An exposed leucine, set in a loop with arginines nearby, marks this site on a ricin B lectin domain-containing protein from Actinomadura. An 87-residue minibinder meets it with its second and third helices.

Target sequence: MRGSSMFALLPVVVMAGGLWAGSSASAAPSPRPETRRDLAGVLIKPVAAQDLCLEVADDNSGNGALVTLYTCTGRDNQRWTLDGGMIRTGLPGHRCLDVRTGNGRNGAATNIYDCNNTRGQQWHFVGDKLASGINGTCLTVVAGNFASGGGVLNWECVVSQDQAWEVS

Starting binder: MKEETREFYKDLEDFIESLLKEGKLNYKIKVKMYDLSPKIAEYEEENPEGAKEIKQIIVQIIKNGGKVTEKNKEKLKKILKKYVKNQ

The predicted pose of the binder on its target:
């Protein structure tokens, strides 16, 4: 017996400290044609914490470098180019935002890697959520830790401010 | 014991011992944590209570700015004893 419905509930336990079941934002989420944008040099910010930016940690432009939250500085490690579903860092080499090792399971880390046009490097907005091409997992703030150095990972999409992003 | 579970316990032990030695989540230990995260999800299918304990201590440490308190150390040692060292 697979128990797939029970399986779907268990991942929520992992993020219990980070999931905000607050009133479903009437944020007008819609499956609108804004799922892809061609934008250059933008900041990607959690809606819940506008002073934080998605960044490549420590200016490490190499394959496998971690992507985290950090106080917005506007430097190249926090600048992203959205192009045809790819999200490339402003750092040298312009590597792609990547689901680490292509792992479609909940909890997979987010890093940068050489652009390879795999599902793990395809991204699109669904409302305010940034969904990956692998199992439709959403970019998620780890444990609701909206702080500099806070981690991000990929998790099944749920109604949570931990998965709400905006571009500016 | 399954080989996957044995490998998970080795990775968990390495992560916990690194945390205990360093006393905080530095970059290198964060990488270990993120490599472990999807394996915790897999482990939960076989041992939901063990996975819950592991996730709870990780969340506590993250919420404490990555610092490992003495209370955290005692819980980490109990997890090692209960799940890793008793195989």

Every structure and binding outcome here is a computed prediction, not a measurement. All replacements are in the binder, and each design is built on the running best.

## Design 1: position 38

Q: Could you tell me whether P38V improves predicted affinity?

A: No, predicted affinity drops. Binder Pro38, in helix 2, rests against target Gly107, and with valine there the binder cannot be placed reliably. A side chain that branches close to the backbone may fit poorly against this loop. The start remains the running best.

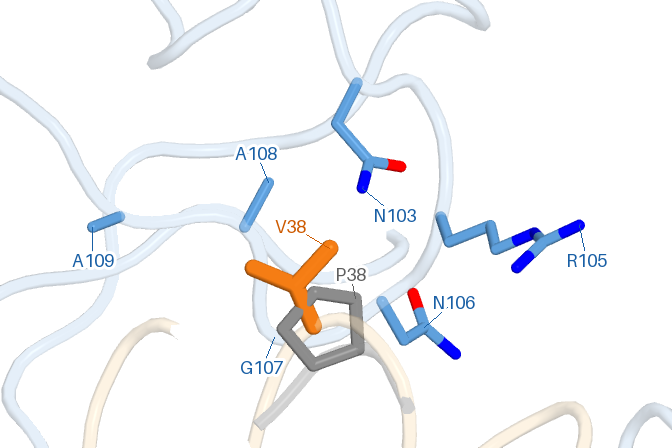
P38V overlaid on the earlier pose near target Arg105 and Gly107, with the old side chain gray, the new one orange and target residues blue. These views use one predicted model apiece and draw its polar contacts as dashes; the discussion ignores those that don't recur across predictions.

## Design 2: positions 35, 37 and 55

Q: Does D35E/S37N/K55I outperform the running best?

A: No, it is predicted to underperform. Binder Asp35 forms a salt bridge with target Arg100, and binder Ser37 hydrogen-bonds to the backbone of target Gly107, while position 55 has no steady partner. The variant's placement is uncertain. Glutamate keeps the charge but may be too long, although no replacement is tested alone.

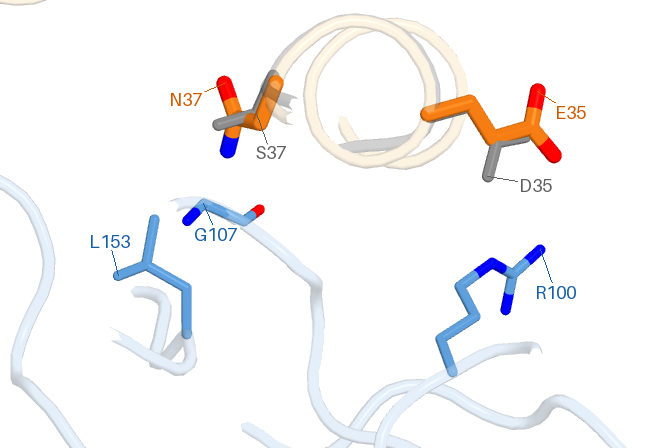
S37N and D35E overlaid on the earlier pose, with target Arg100, Gly107 and Leu153.

## Design 3: positions 35, 44 and 52

Q: Which direction does predicted binding move with D35Y/E44L/K52W?

A: Downward, and no dependable pose emerges. Of these binder residues, only Asp35 has a steady contact beforehand. Neutral tyrosine cannot form its salt bridge with target Arg100, which is a plausible cause.

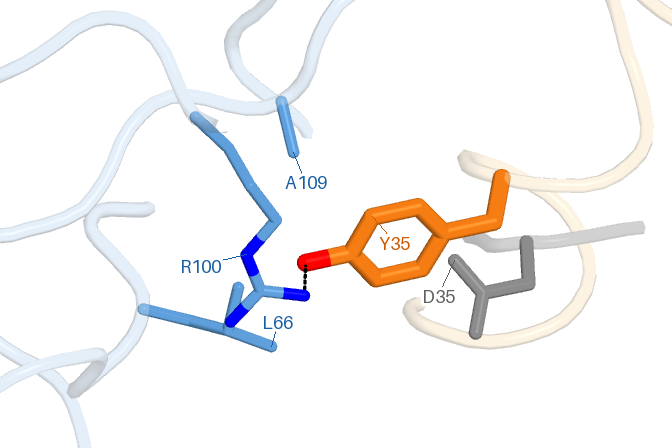
D35Y with target Leu66, Arg100 and Ala109.

## Design 4: positions 42, 55 and 74

Q: Is E42A/K55V/E74D likely to harm binding?

A: No, it is predicted to help, and it becomes the running best. Binder Ala42 gives up the salt bridge to target Arg105, binder Val55 in helix 3 grazes target Ala143, and position 74 in helix 4 stays clear. The pose also shifts. An uncharged side chain at 55 may let the binder settle differently, but the contacts alone do not explain the gain.

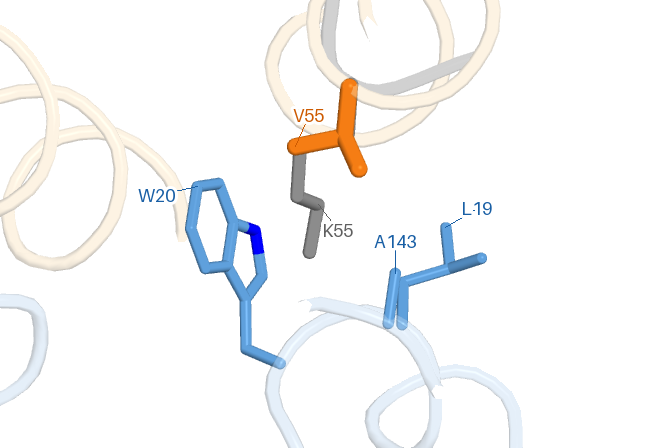
K55V near target Leu19, Trp20 and Ala143, with the old binder laid onto the new pose.

## Design 5: positions 30, 42 and 62

Q: What's the binding outcome of K30Y/A42E/I62V?

A: A large predicted reduction. Beforehand, binder Lys30 only brushes target Leu66, binder Ile62 skims the target loop around Gly149, and position 42 has no steady partner. Such light contacts do little to explain why the variant has no convincing placement.

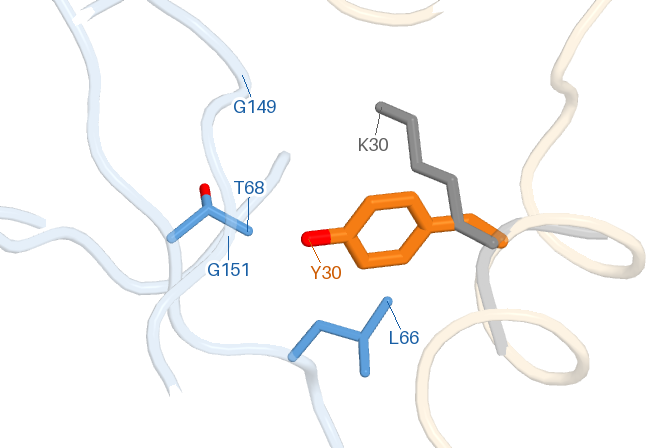
K30Y overlaid on the earlier pose, with target Leu66, Thr68, Gly149 and Gly151.

## Design 6: positions 35, 41 and 52

Q: Would you say D35E/A41R/K52R improves affinity?

A: No, predicted affinity drops sharply, and the pose is unresolved. Binder Ala41 nestles against target Asn106 and Trp155, where a long, charged arginine may not fit. The acid paired with target Arg100 is also lengthened, so either change could matter. Position 52 has no steady contact to lose.

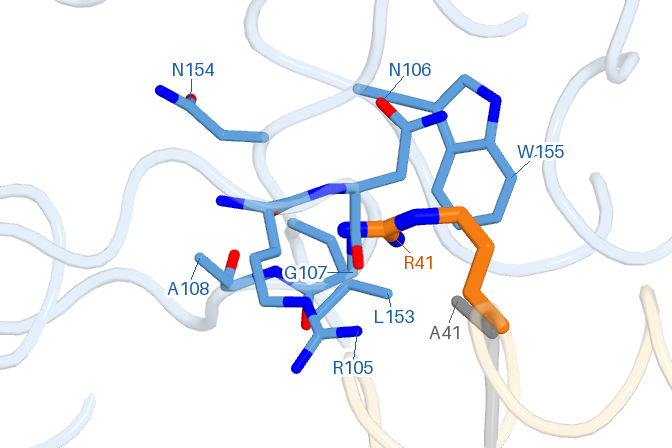
A41R overlaid on the earlier pose, with target Asn106, Leu153 and Trp155.

## Design 7: positions 34, 40 and 80

Q: Does Y34F/I40L/L80A outperform the running best?

A: No, they are predicted to perform alike, so these replacements are not kept. Binder Phe34 loses tyrosine's hydrogen bond to the target's Gly151 backbone and its contact with Leu153, but still covers target Leu66, Ala109 and Gly151 and adds Thr68. Binder Leu40 reaches target Phe7, binder Pro38 leaves target Ala108, and position 80 stays out of contact. The ring at 34 seems to matter more than its hydroxyl.

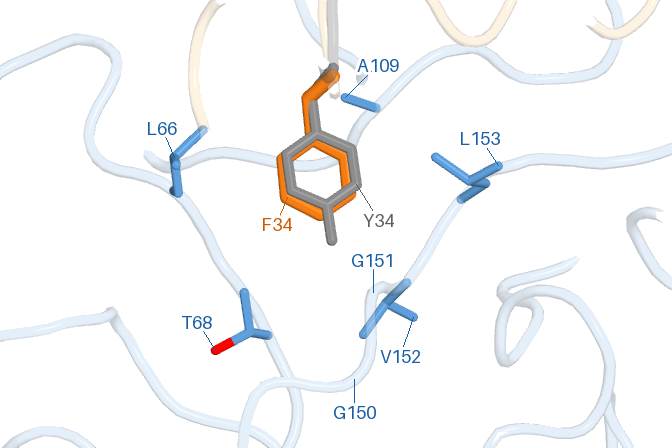
Y34F with target Leu66, Thr68, Ala109 and Gly151.

## Design 8: position 37

Q: Which way does predicted binding move with S37Y?

A: Upward, and the replacement is carried forward. Binder Ser37 touches target Leu153 and hydrogen-bonds to the target's Gly107 backbone. Tyrosine gives up that bond and spreads over target Phe7, Val142 and Leu153. Covering this nonpolar surface probably repays the lost bond. Elsewhere, binder Tyr34 trades target Leu153 for Thr68, binder Ile62 settles onto target Gly149, and binder Ala41 leaves target Asn106.

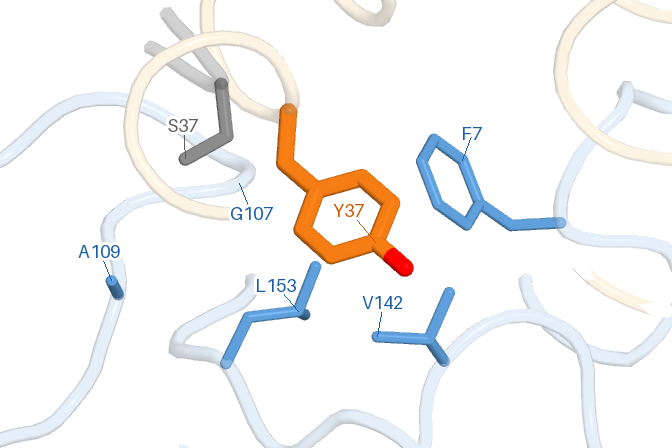
S37Y with target Phe7, Gly107, Val142 and Leu153.

## Design 9: position 55

Q: Is V55A likely to harm binding?

A: Yes, it is predicted to be harmful. In the running best, binder Val55 lies against target Met6. Alanine meets target Phe7 instead, and the design falls behind despite a new salt bridge between binder Glu4 and target Arg105. A lone methyl group probably buries too little surface.

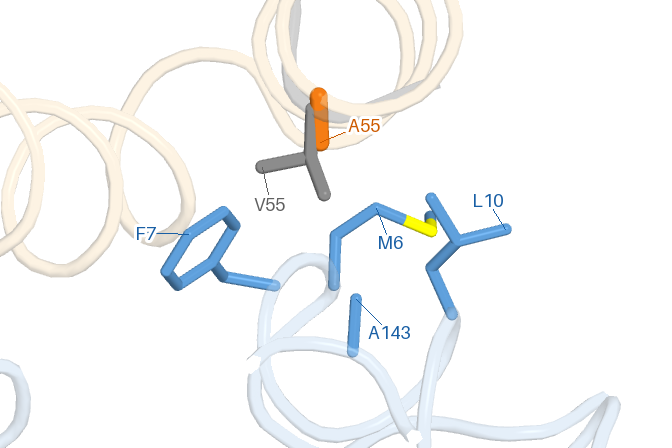
V55A with target Met6, Phe7, Leu10 and Ala143.

## Design 10: positions 27, 40 and 48

Q: What's the binding outcome of Y27L/I40E/P48D?

A: A large predicted reduction, with no trustworthy pose. Binder Tyr27 lies against target Asp58 and Leu66, and hydrogen-bonds to the target's Asn60 and Leu66 backbone. Leucine has neither the ring nor the hydroxyl for this job. Positions 40 and 48 lack steady contacts, making Y27L the leading suspect, though it is not isolated.

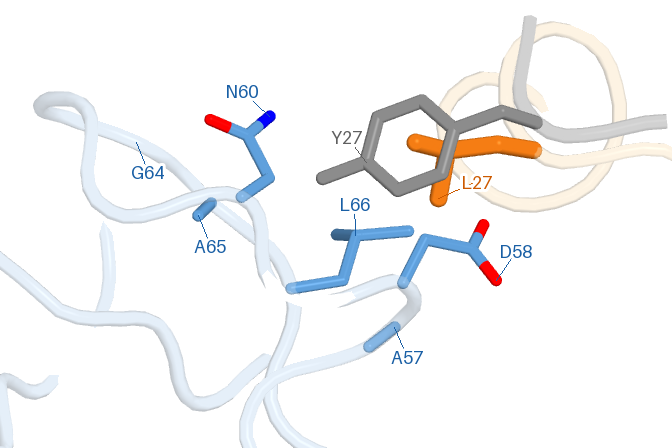
Y27L overlaid on the earlier pose, with target Asp58, Asn60 and Leu66.

## Design 11: positions 44, 45 and 62

Q: Could you tell me whether E44K/E45K/I62V improves affinity?

A: No, predicted affinity falls steeply. Binder Glu44 touches target Ser5 and Met6 and hydrogen-bonds to the latter's backbone, and lysine loses all of this. Position 45 stays unengaged, while binder Val62 still reaches target Gly149. The lost contacts may be responsible, as may extra positive charge near a site bearing arginines.

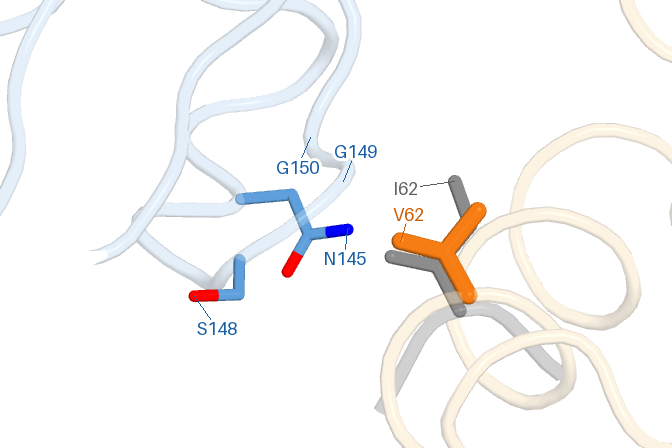
I62V with target Asn145, Ser148, Gly149 and Gly150.

## Design 12: positions 31, 34 and 48

Q: Does V31Y/Y34L/P48Y outperform the running best?

A: No, it is predicted to underperform badly, and its docking is uncertain. Binder Val31 and Tyr34 both press on target Leu66, and the tyrosine also covers target Thr68, Ala109 and Gly151 and bonds to the Val67 backbone. Added bulk at 31 could crowd this patch, while leucine at 34 lacks a broad, flat face. Position 48 has no steady partner beforehand.

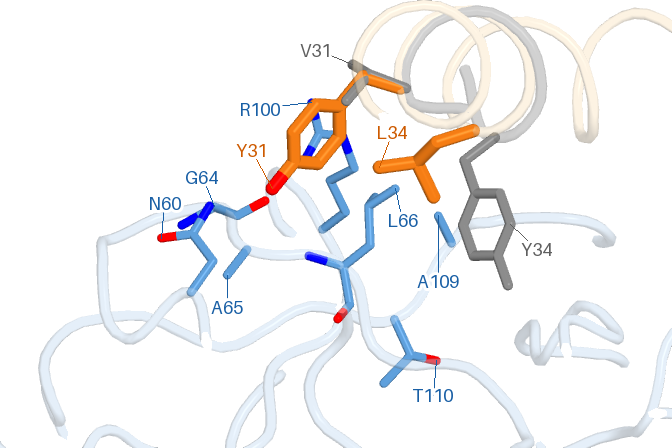
Y34L and V31Y overlaid on the earlier pose, with target Leu66, Arg100 and Ala109.

## Design 13: positions 38, 42 and 55

Q: Which direction does predicted binding move with P38W/A42E/V55L?

A: Upward, giving a new running best. Binder Trp38 keeps proline's contact with target Gly107, adds a backbone-to-backbone hydrogen bond to it, and leans on target Arg105. Unlike proline, tryptophan has a backbone NH to donate. Binder Glu42 restores the salt bridge to that same arginine, and binder Leu55 sits on target Ala143 where valine meets target Met6. Each is plausibly useful, so the credit stays with the set.

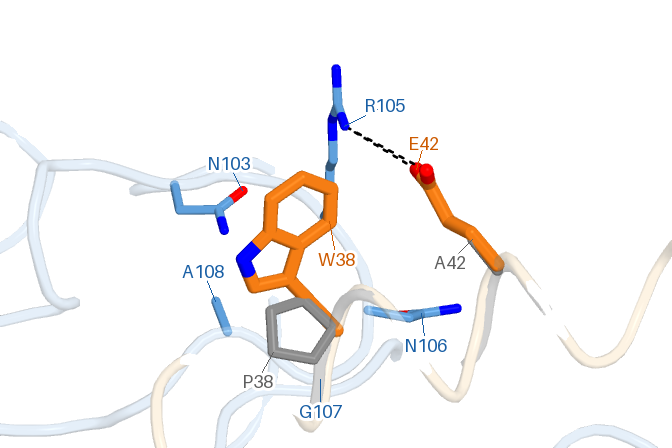
P38W and A42E with target Arg105, Asn106 and Gly107.

## Design 14: positions 35, 38 and 41

Q: Is D35W/W38T/A41M likely to harm binding?

A: Yes, it is predicted to be very harmful, leaving no reliable pose. The binder loses both the acid that pairs with target Arg100 and the ring against target Arg105. Methionine may also crowd target Trp155, which alanine already reaches.

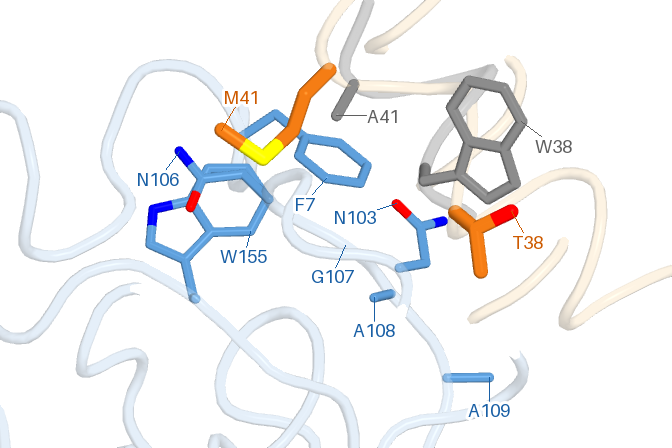
W38T and A41M overlaid on the earlier pose, with target Asn106, Gly107 and Trp155.

## Design 15: positions 30, 35 and 42

Q: What's the binding outcome of K30E/D35S/E42K?

A: A steep predicted reduction, with the placement in doubt. Serine at 35 cannot keep the salt bridge to target Arg100, and lysine at 42 may repel target Arg105. Glutamate at 30 also puts a negative charge near target Asp58. Mismatched charge is a reasonable reading.

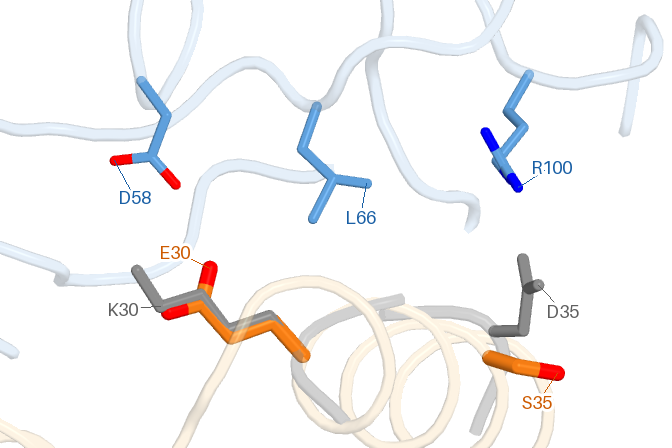
K30E and D35S overlaid on the earlier pose, with target Asp58, Leu66 and Arg100.

## Design 16: position 30

Q: Would you say K30M improves affinity?

A: No, predicted affinity drops greatly, and the complex cannot be modelled with confidence. Binder Lys30 only grazes target Asp58 and Leu66, so its contacts do not explain the size of the effect. Methionine is similar in length but neutral, suggesting that the charge matters, perhaps through attraction to that aspartate.

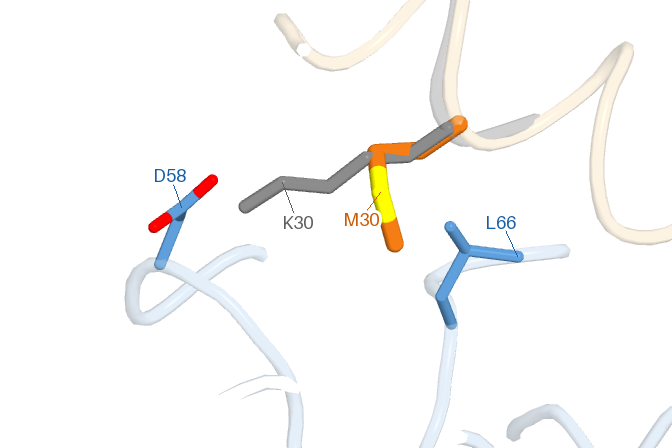
K30M overlaid on the earlier pose, with target Asp58 and Leu66.

## Design 17: positions 30, 56 and 60

Q: Does K30A/Q56R/Q60Y outperform the running best?

A: No, it is predicted to fall far short, without a settled pose. Binder Gln56 and Gln60 in helix 3 have no steady contacts to lose. Removing the charge at 30 may again be the cause, though here it is not isolated.

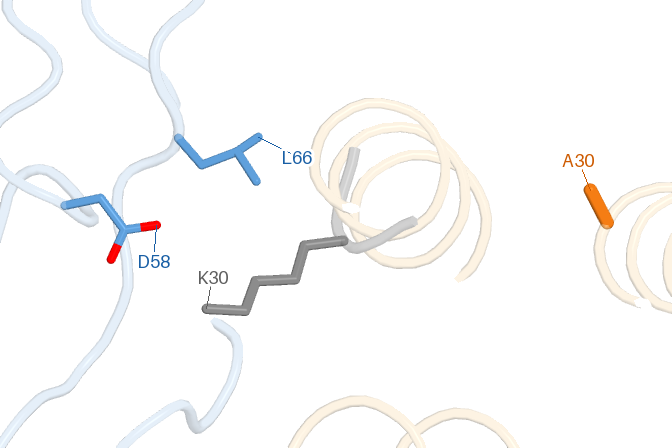
K30A overlaid on the earlier pose, with target Asp58 and Leu66.

## What the target wants

Design 13 is the overall best, with a confidently modelled interface and far better predicted binding than the start. It carries S37Y/P38W/K55L/E74D, with position 42 back at glutamate.

Final binder: MKEETREFYKDLEDFIESLLKEGKLNYKIKVKMYDLYWKIAEYEEENPEGAKEILQIIVQIIKNGGKVTEKNKDKLKKILKKYVKNQ

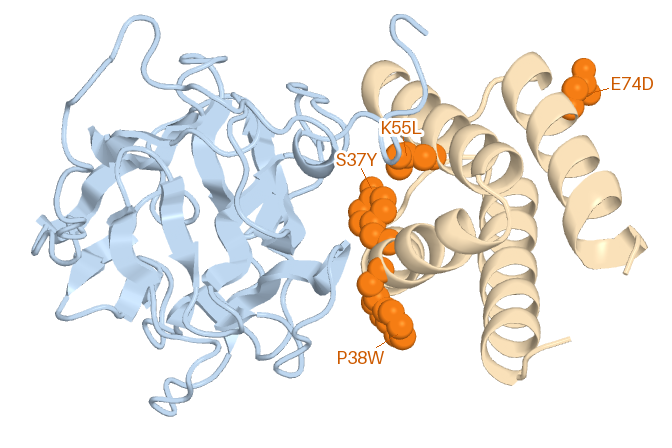
The final complex, with the target pale blue, the binder pale orange and side chains that differ from the start as orange spheres.

The predictions favor an interface carried mainly by helix 2. Binder Tyr27, Val31 and an aromatic ring at 34 surround target Leu66. Binder Tyr37 covers target Val142 and Leu153, binder Trp38 lies along target Arg105 and Gly107, and a small alanine at 41 fits against target Trp155. Binder Asp35 and Glu42 pair with target Arg100 and Arg105 respectively, although one design improves without the latter bridge. The predictions also favor keeping binder Lys30 and, less certainly, Glu44. On helix 3, a nonpolar residue larger than alanine suits position 55, while binder Val59, Ile62 and Lys63 line the target loop at Asn145 and Gly149.

The clearest things to avoid, each tested alone, are valine at 38, alanine at 55 and methionine at 30. Combined replacements also argue against any other change to binder Lys30 or Asp35, removing the rings at 27 and 34, enlarging 31 or 41, and placing lysine at 42 or 44.